# Antibody edits against a Pseudohongiella helix-turn-helix protein

An arginine, able both to donate hydrogen bonds and to pack with its long stem, projects from a helix beside a hydrophobic patch. This is the site our antibody Fv faces on an HTH cro/C1-type domain-containing protein from Pseudohongiella. All structures and outcomes here are computed predictions, unverified by experiment.

Target: MAIANMKRAALSATEREDFLRQQLLQTLTGRISEGELLRRLRKGILGLNQSEFAKIAGIARRSLSDLENDRGPATSATLNAAFGIFGIRLGLLPMNAELTKLLFSDFQAEEELPYQIRRFKEAKQGAVRAS

Starting Fv: VH: QVQLQQSGAELMKPGASVKISCKATGYKFAIFYMEWVKQRPGHGLEWIGEILPLTGNTHYNEKFKGKATFTADKSSNTAYMQLSSLTSEDSAVYYCARSGLFLSPEDDYWGQGTSVTVSS VL: DIKMTQSPSSMYASLGERVTITCKASQDISNYLNWFQQKPGKSPKTLIYRTSKLLDGVPSRFSGSGSGQDYSLTISSLEYEDMGIYYCLQMYKDPWTFGSGTKLEIK

This is the structural model for those sequences.
């Protein structure tokens, strides 16, 4: 076998999931912006530059740059297109931290959660072929 | 909807190389990992490794480094695994299987398997 | 590598019987364990992910449990279609490793 170009080890599946959870927590607690979250996921999970990522997400590179640098309001379509690559979509959370904690407690007990997550994933998979 | 179609059975001589294909339809090929798994009768299943077609990034089970080489062609939505320096121990059914960027099993689909037989 | 010790290697059971298959990991795998079913001549099919989560379309008679190093798959009431080989898989660390399999046959 000819010697292939050796790259540094990319994150394993478990490491990617841990990374995502850690970054999401920082976003939810206000330590980083949504734009910084997206930049970290693009670089840390995929290792893509902005042009490459924008092409995959189906958005303009300028829109991605504005989003990542917290410049101006982003449309919900742009947010969902970019974060959808990582299985994340725009959602509503309470501003009140105690209510949010109560909802997460209810969330863990809710038997219907797998159904709603499944519907979102089915729509994402279908969009690749249907569009 | 999601389908992984593998190339047909291969009968090989010791020392040869073989390239197995796995053609994907029904999803964004580039952003899902393609896993490769070996199954020998009586030896169960072994994970060979994975490739992310978008970046070409690979993870190999150390046991298969030098034996298996993964590539992917985004234009044809096809992943490949090449096995080199074949021996009778390489006789097996080989599967491709899709997995997501994260540990999300509803994204998991398997190809039908490709039988490789190495005469010794 | 994380070694997965699966037992039993094979078993016979009657229709309607409760069946339990176990996997023990050589270290804590933090619930990163999947269960697969493989019927003769077919590709493996994922039944359960992350220890206890059933995939859509998997009958509710299947359940998974465990934590740390010890995991189990249970079929509450065995049916003919459940015959096959069952494998566990840890996905906690590379390389991902499978259990040796449990062949389930019906009397």
């Amino acid at each position: 076998m000819a010697i292939a170009n050796m790259k540094r080890a990319a994150l394993s599946a478990t490491e990617r999931e841990d990374f995502l959870r850690q970054q999401l927590l920082q976003t939810l607690t206000g330590r980083i912006s949504e734009g910084e979250l997206l930049r970290r996921l693009r670089k840390g999970i995929l290792g893509l530059n902005q042009s490459e990522f924008a092409k995959i997400a189906g958005i303009a590179r300028r829109s991605l740059s504005d989003l990542e640098n917290d410049r101006g309001p982003a449309t919900s379509a742009t947010l969902n297109a970019a974060f959808g690559i990582f299985g994340i979509r725009l959602g509503l959370l309470p501003m009140n931290a105690e209510l949010t904690k109560l909802l997460f407690s209810d969330f863990q007990a809710e038997e219907e959660l797998p159904y709603q997550i499944r519907r979102f994933k089915e729509a994402k998979q279908g969009a690749v072929r249907a569009s | 909807q999601v389908q992984l179609q593998q190339s047909g059975a291969e009968l090989m001589k010791p020392g040869a190389s073989v390239k197995i294909s796995c053609k994907a339809t029904g999803y964004k090929f580039a952003i899902f990992y393609m896993e490769w798994v070996k199954q020998r009768p009586g030896h169960g299943l072994e994970w060979i490794g994975e490739i992310l077609p978008l970046t070409g990034n690979t993870h190999y089970n150390e046991k298969f480094k030098g034996k298996a080489t993964f590539t992917a062609d985004k234009s044809s939505n096809t992943a490949y695994m090449q096995l080199s320096s074949l021996t009778s121990e390489d006789s097996a059914v080989y599967y491709c299987a899709r997995s997501g960027l994260f540990l999300s099993p509803e994204d998991d689909y398997w190809g039908q398997g490709t039988s490789v037989t190495v005469s010794s | 590598d994380i070694k997965m010790t699966q037992s039993p290697s094979s078993m016979y059971a009657s229709l309607g019987e409760r069946v339990t298959i176990t996997c023990k990991a050589s270290q804590d795998i933090s619930n990163y364990l999947n269960w697969f079913q493989q019927k003769p001549g077919k590709s493996p099919k994922t039944l359960i992910y992350r220890t206890s989560k059933l995939l859509d379309g998997v009958p509710s008679r299947f359940s998974g449990s465990g934590s740390g190093q010890d995991y189990s798959l249970t079929i509450s009431s065995l049916e003919y279609e459940d015959m096959g080989i069952y494998y566990c898989l840890q996905m906690y660390k590379d390389p991902w490793t499978f259990g040796s399999g449990t062949k389930l046959e019906i009397k």

Numbering is sequential along each chain. H: and L: mark the antibody's heavy and light chains, and target residues have no prefix. Initially, H:Y33 and the H:L101 backbone hydrogen-bond to the arginine, R16, while H:F102 packs against it. Each variant is built from, and compared with, the best design so far.

## H:A30L/H:L54V

What does enlarging a CDR-H1 residue while trimming one in CDR-H2 do?

Prediction: The modelled interaction gets stronger, and both edits are kept. H:L30 grazes I56, where alanine made no steady contact. H:V54 holds L48 and I56 but gives up L46, and H:I31 now reaches I56. Better hydrophobic cover of I56 may explain the gain, though neither edit is tested alone.

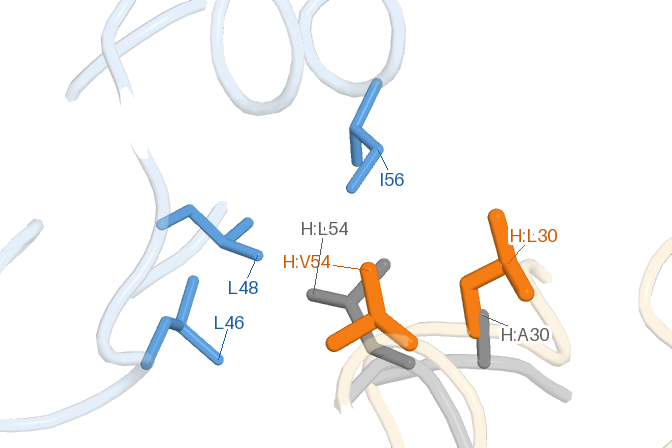
H:A30L and H:L54V near L46, L48 and I56, with old side chains gray, new ones orange and target residues blue. Only one of the repeated predictions is pictured each time, with dashes for its possible hydrogen bonds; the description keeps to bonds found in a majority of the models.

## H:L52F

How does an aromatic ring fare here in CDR-H2?

Prediction: It ranks lower, so leucine stays. Phenylalanine packs against L46, which leucine only brushed, and H:K28 gains a hydrogen bond to the I56 backbone. However, H:V54 loses I56, so the ring may disturb neighboring packing.

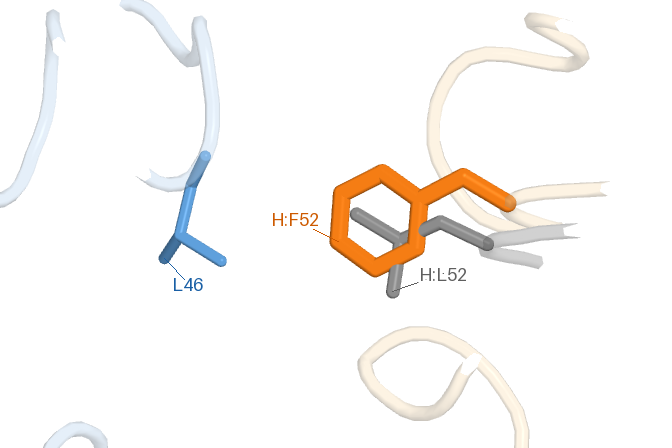
H:L52F beside L46.

## H:F102I/H:L103M/L:Y32F

What follows from exchanging hydrophobic residues in CDR-H3 and CDR-L1?

Prediction: The set is neutral and is not kept. In a shifted pose, H:I102 retains R16 and L20 but loses the ring's contacts with E17, I45 and F86. H:M103 holds A13 but not T14. Possibly in compensation, L:F32 adds packing on E17 and the H:G100 backbone bonds to R16.

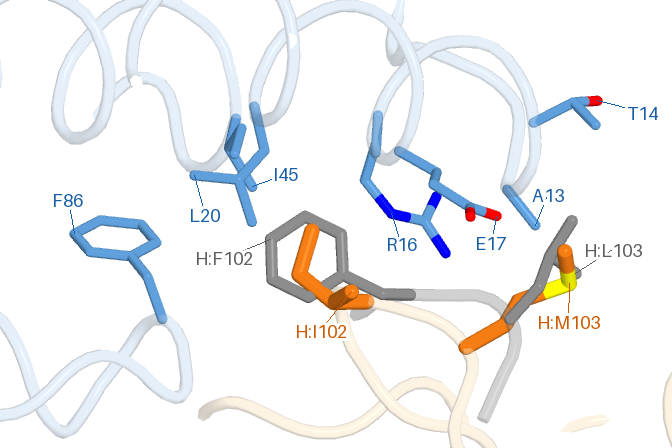
H:F102I and H:L103M with A13, T14, R16, E17, L20, I45 and F86.

## H:L30G/H:Y33I

What if both CDR-H1 side chains shrink?

Prediction: The calculation disfavors the pair, which is dropped. Isoleucine still packs on R16 but cannot replace tyrosine's hydrogen bond, and glycine loses the light touch on I56. The pose shifts and L:Y32 leaves T14. The missing hydrogen bond is a plausible, unisolated cause.

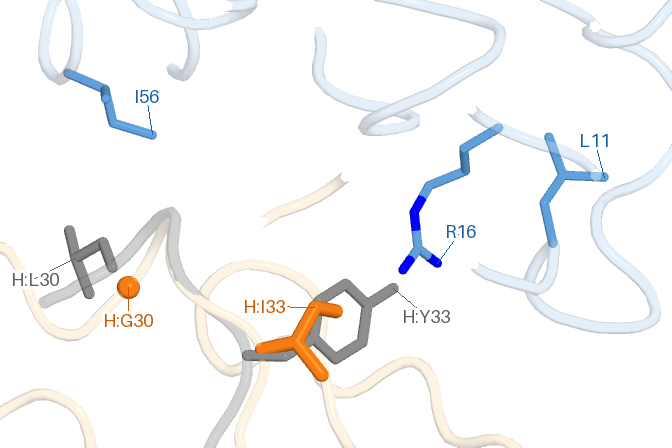
H:Y33I and H:L30G with L11, R16 and I56.

## H:L103N

How does a polar amide do at this CDR-H3 position?

Prediction: It ranks about the same, and leucine stays. Packing on A13 and T14 fades to a graze as the pose shifts, while L:Y92 packs on T14 and H:K28 bonds to the I56 backbone. Leucine's packing appears replaceable.

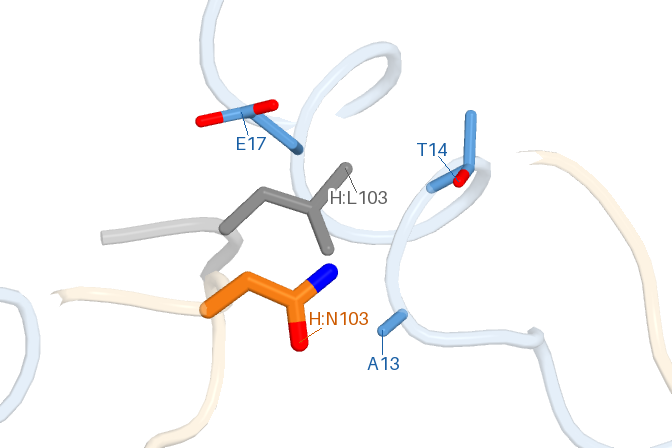
H:L103N near A13, T14 and E17.

## H:Y27L

Does replacing this CDR-H1 ring matter?

Prediction: The edit is neutral and is left out. Neither residue steadily contacts the target. Elsewhere, H:I31 gains L46 and H:L103 loses T14.

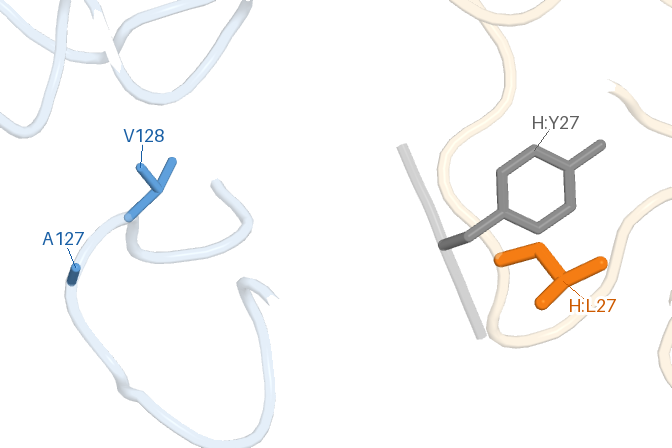
H:Y27L with A127 and V128.

## H:R98Y

What happens when tyrosine replaces the arginine at the base of CDR-H3?

Prediction: The result is a poorer predicted binder, so arginine remains. Neither side chain holds the target, and H:L103 and H:S104 actually gain contacts with E17. The contacts do not explain the decline; arginine may support the loop's shape.

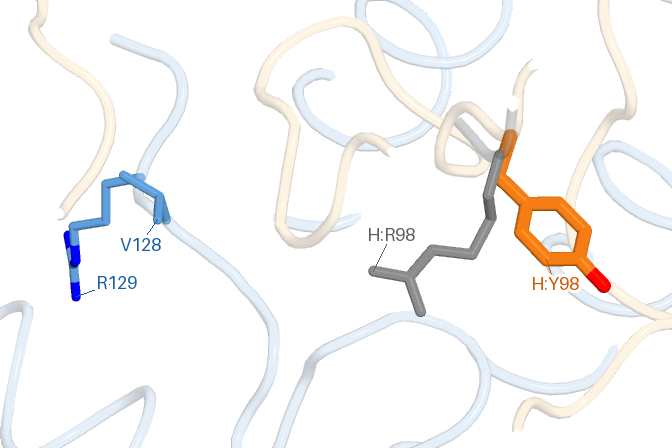
H:R98Y with V128 and R129.

## H:T55N

What does trading a hydroxyl for an amide do in CDR-H2?

Prediction: The calculation favors it, and it joins the best design so far. Threonine only skimmed L46 and L48, whereas asparagine hydrogen-bonds to the L46 backbone, probably thanks to its longer reach. H:K28 also bonds to the I56 backbone and H:V54 loses I56, but both changes accompanied the disfavored H:L52F too, making asparagine's own bond the likelier explanation.

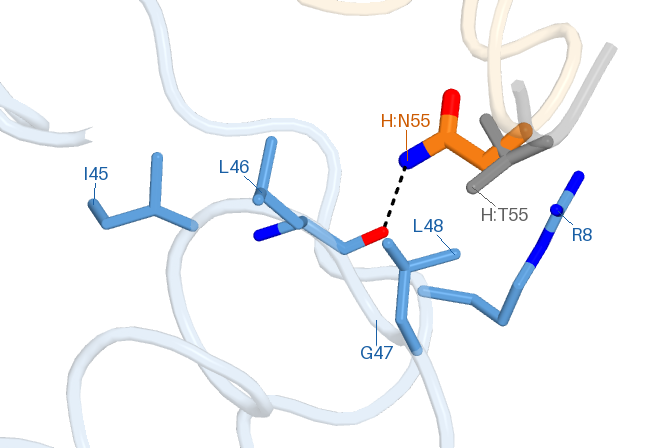
H:T55N with R8, I45, L46, G47 and L48.

## H:S99Q/L:M91L

How do these edits in CDR-H3 and CDR-L3 fare together?

Prediction: The modelled interaction is essentially unchanged, and neither is kept. H:Q99, like serine, makes no steady contact, and L:L91 preserves the backbone hydrogen bond to T14.

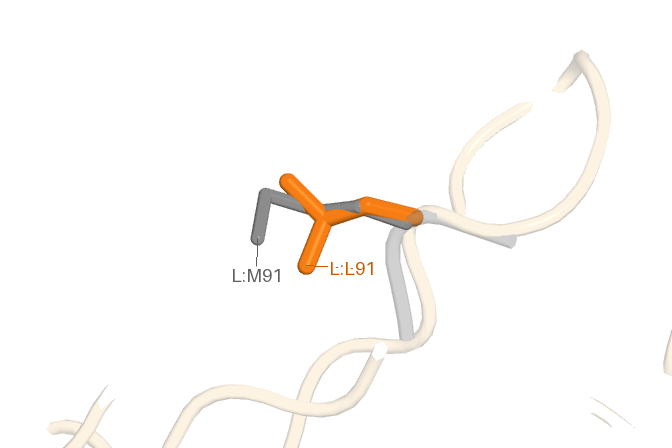
L:M91L, with no target residue close enough to draw.

## L:M91L

What about the light-chain edit alone?

Prediction: It too is neutral, so methionine stays. The bond to T14 comes from the antibody's backbone, which either residue can supply.

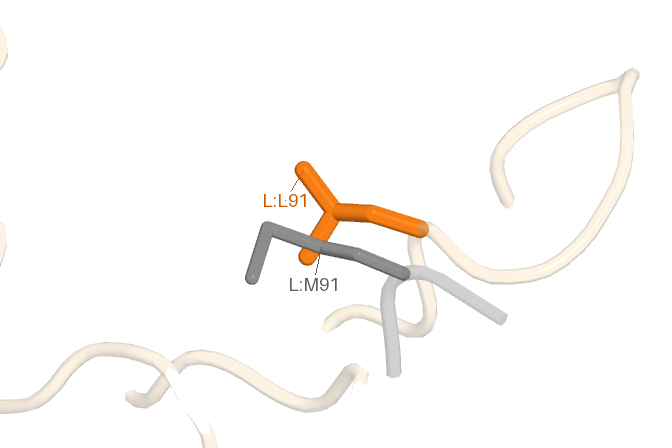
L:M91L alone, with no target residue within drawing range.

## H:I31H/H:L101Y

What if polar rings replace aliphatic residues in CDR-H1 and CDR-H3?

Prediction: The variant ranks far lower and is discarded. H:H31 keeps I85 and bonds to the G84 backbone, but loses L46 and I56. H:Y101 keeps I45 and F86 and adds L20, but loses L46 and the backbone bond to R16. The pose shifts, and H:F102 leaves R16. Despite a new salt bridge from H:E35 to R16, the rings seem to fit this patch poorly, though their effects cannot be separated.

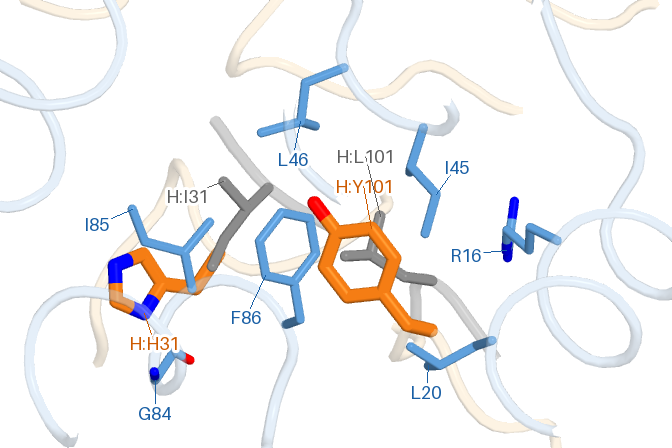
H:L101Y and H:I31H with R16, L20, I45, L46, G84, I85 and F86.

## H:F32Y/H:M34I

Do conservative swaps on either side of H:Y33 matter?

Prediction: The calculation shows no clear preference, and they are not adopted. Neither position steadily touches the target before or after.

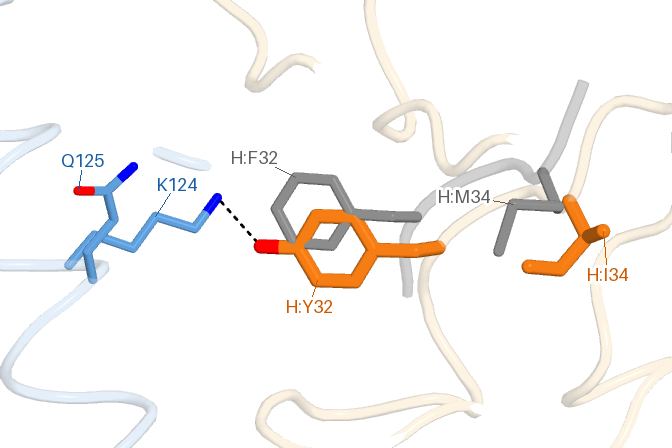
H:F32Y and H:M34I with K124 and Q125.

## H:Y27W/H:F102V/H:L103V

What comes of tryptophan in CDR-H1 and a pair of valines in CDR-H3?

Prediction: The set is deleterious and is dropped. H:V102 keeps only E17, losing R16, L20, I45 and F86. H:V103 still packs on A13, and H:W27 makes no steady contact. Valine may be too short at H:102, where isoleucine still reached R16 and L20, but this edit is not isolated.

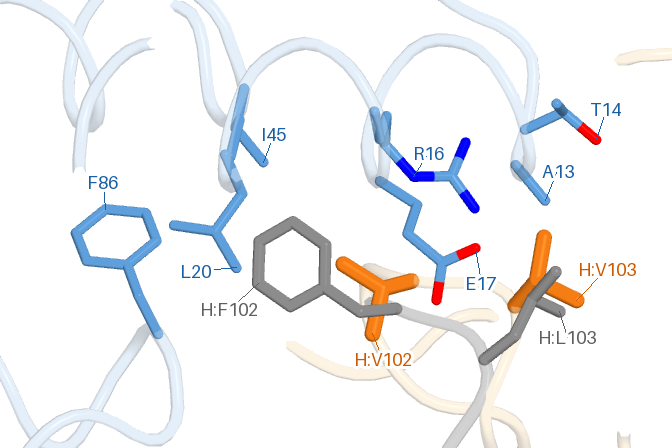
H:F102V and H:L103V with A13, T14, R16, E17, L20, I45 and F86.

## H:K28N

What does shortening this CDR-H1 side chain do?

Prediction: The ranking holds steady, and lysine stays. Its hydrogen bond to the I56 backbone gives way to a faint contact, suggesting that the bond contributes little.

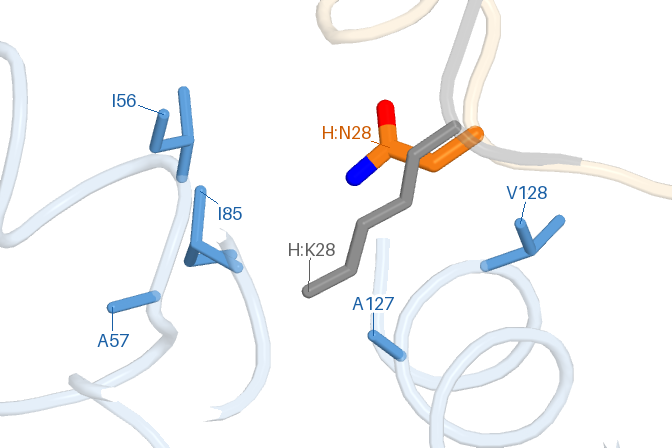
H:K28N with I56, A57, I85, A127 and V128.

## H:E50R/L:Y92D

How does altering charges in CDR-H2 and CDR-L3 play out?

Prediction: The pair is neutral and is not carried forward. H:E50 only grazed R16, and H:R50 puts a like charge nearby without an evident net penalty. L:D92 keeps the backbone bond to T14, which needs no ring.

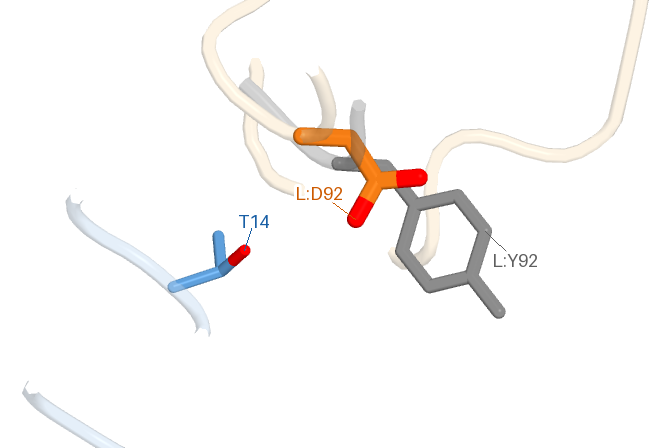
L:Y92D beside T14.

## H:H59V/H:L101R/L:Y49Q

What follows from editing CDR-H2, CDR-H3 and the light framework together?

Prediction: The modelled interaction gets much weaker, and all are rejected. H:R101 abandons I45, L46, F86 and the bond to R16, instead forming a salt bridge with E17 and bonding to the T14 backbone. H:V59 packs on S12 but lacks histidine's bonds to the A10 and L11 backbones. Position L:49 makes no steady contact either way. The pose shifts and H:Y33 loses its R16 bond. A charge probably suits the hydrophobic patch badly, though H:H59V may also contribute.

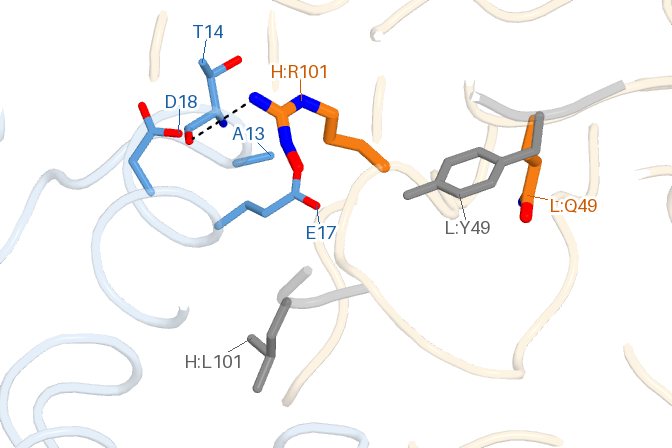
H:L101R and L:Y49Q with A13, T14, E17 and D18, the old binder laid onto the new pose.

## H:P105Q/L:S52N/L:D94N

What do amides in CDR-H3, CDR-L2 and CDR-L3 do?

Prediction: Together they are beneficial, and all are kept. Positions H:105 and L:52 have no steady target contact before or after, and L:N94 brushes S12 as aspartate did. L:M91 even loses its backbone bond to T14, so the contacts leave the gain unexplained.

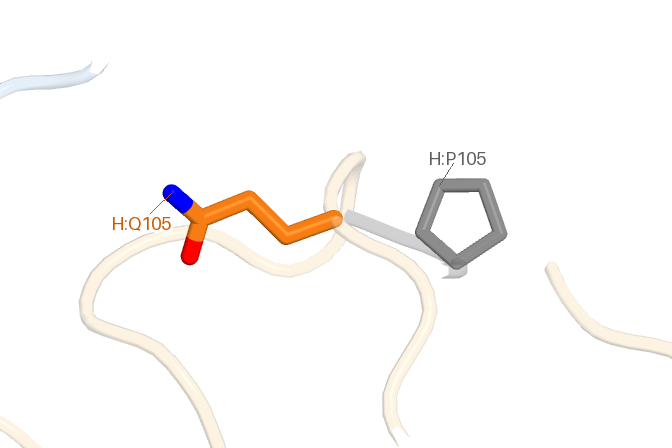
H:P105Q, with no target residue near enough to draw.

## What the target wants from a binder

The best design overall carries H:A30L/H:L54V/H:T55N/H:P105Q/L:S52N/L:D94N. It ranks far above the start, with a confidently predicted interface.

Final Fv: VH: QVQLQQSGAELMKPGASVKISCKATGYKFLIFYMEWVKQRPGHGLEWIGEILPVNGNTHYNEKFKGKATFTADKSSNTAYMQLSSLTSEDSAVYYCARSGLFLSQEDDYWGQGTSVTVSS VL: DIKMTQSPSSMYASLGERVTITCKASQDISNYLNWFQQKPGKSPKTLIYRTNKLLDGVPSRFSGSGSGQDYSLTISSLEYEDMGIYYCLQMYKNPWTFGSGTKLEIK

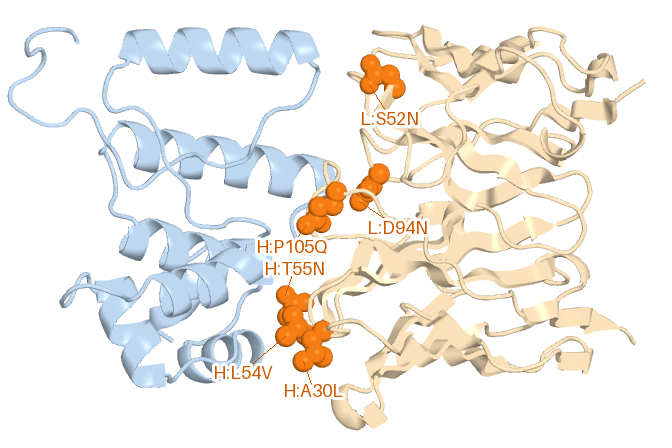
The final complex, with the target pale blue, the binder pale orange and side chains that differ from the start as orange spheres.

The predictions favor aliphatic residues at H:30, H:31, H:54 and H:101, covering I45, L46, L48, I56, I85 and F86. They also favor a large hydrophobe at H:102 reaching R16 and L20, and tyrosine at H:33 bonding to R16 alongside the H:L101 backbone. Much of this rests on combined edits; the clearest single gain is asparagine at H:55, which bonds to the L46 backbone.

Around this core, H:H59 bonds to the A10 backbone, while H:S104, L:Y32 and L:R50 give E17 polar and charged partners. Positions H:28, H:103 and L:91 each tolerate the single edit tried.

The calculation disfavors phenylalanine at H:52, tyrosine at H:98, and combinations that put a ring or charge at H:101, valine at H:102 or isoleucine at H:33. New polar contacts do not appear to repay disrupting the packing around R16.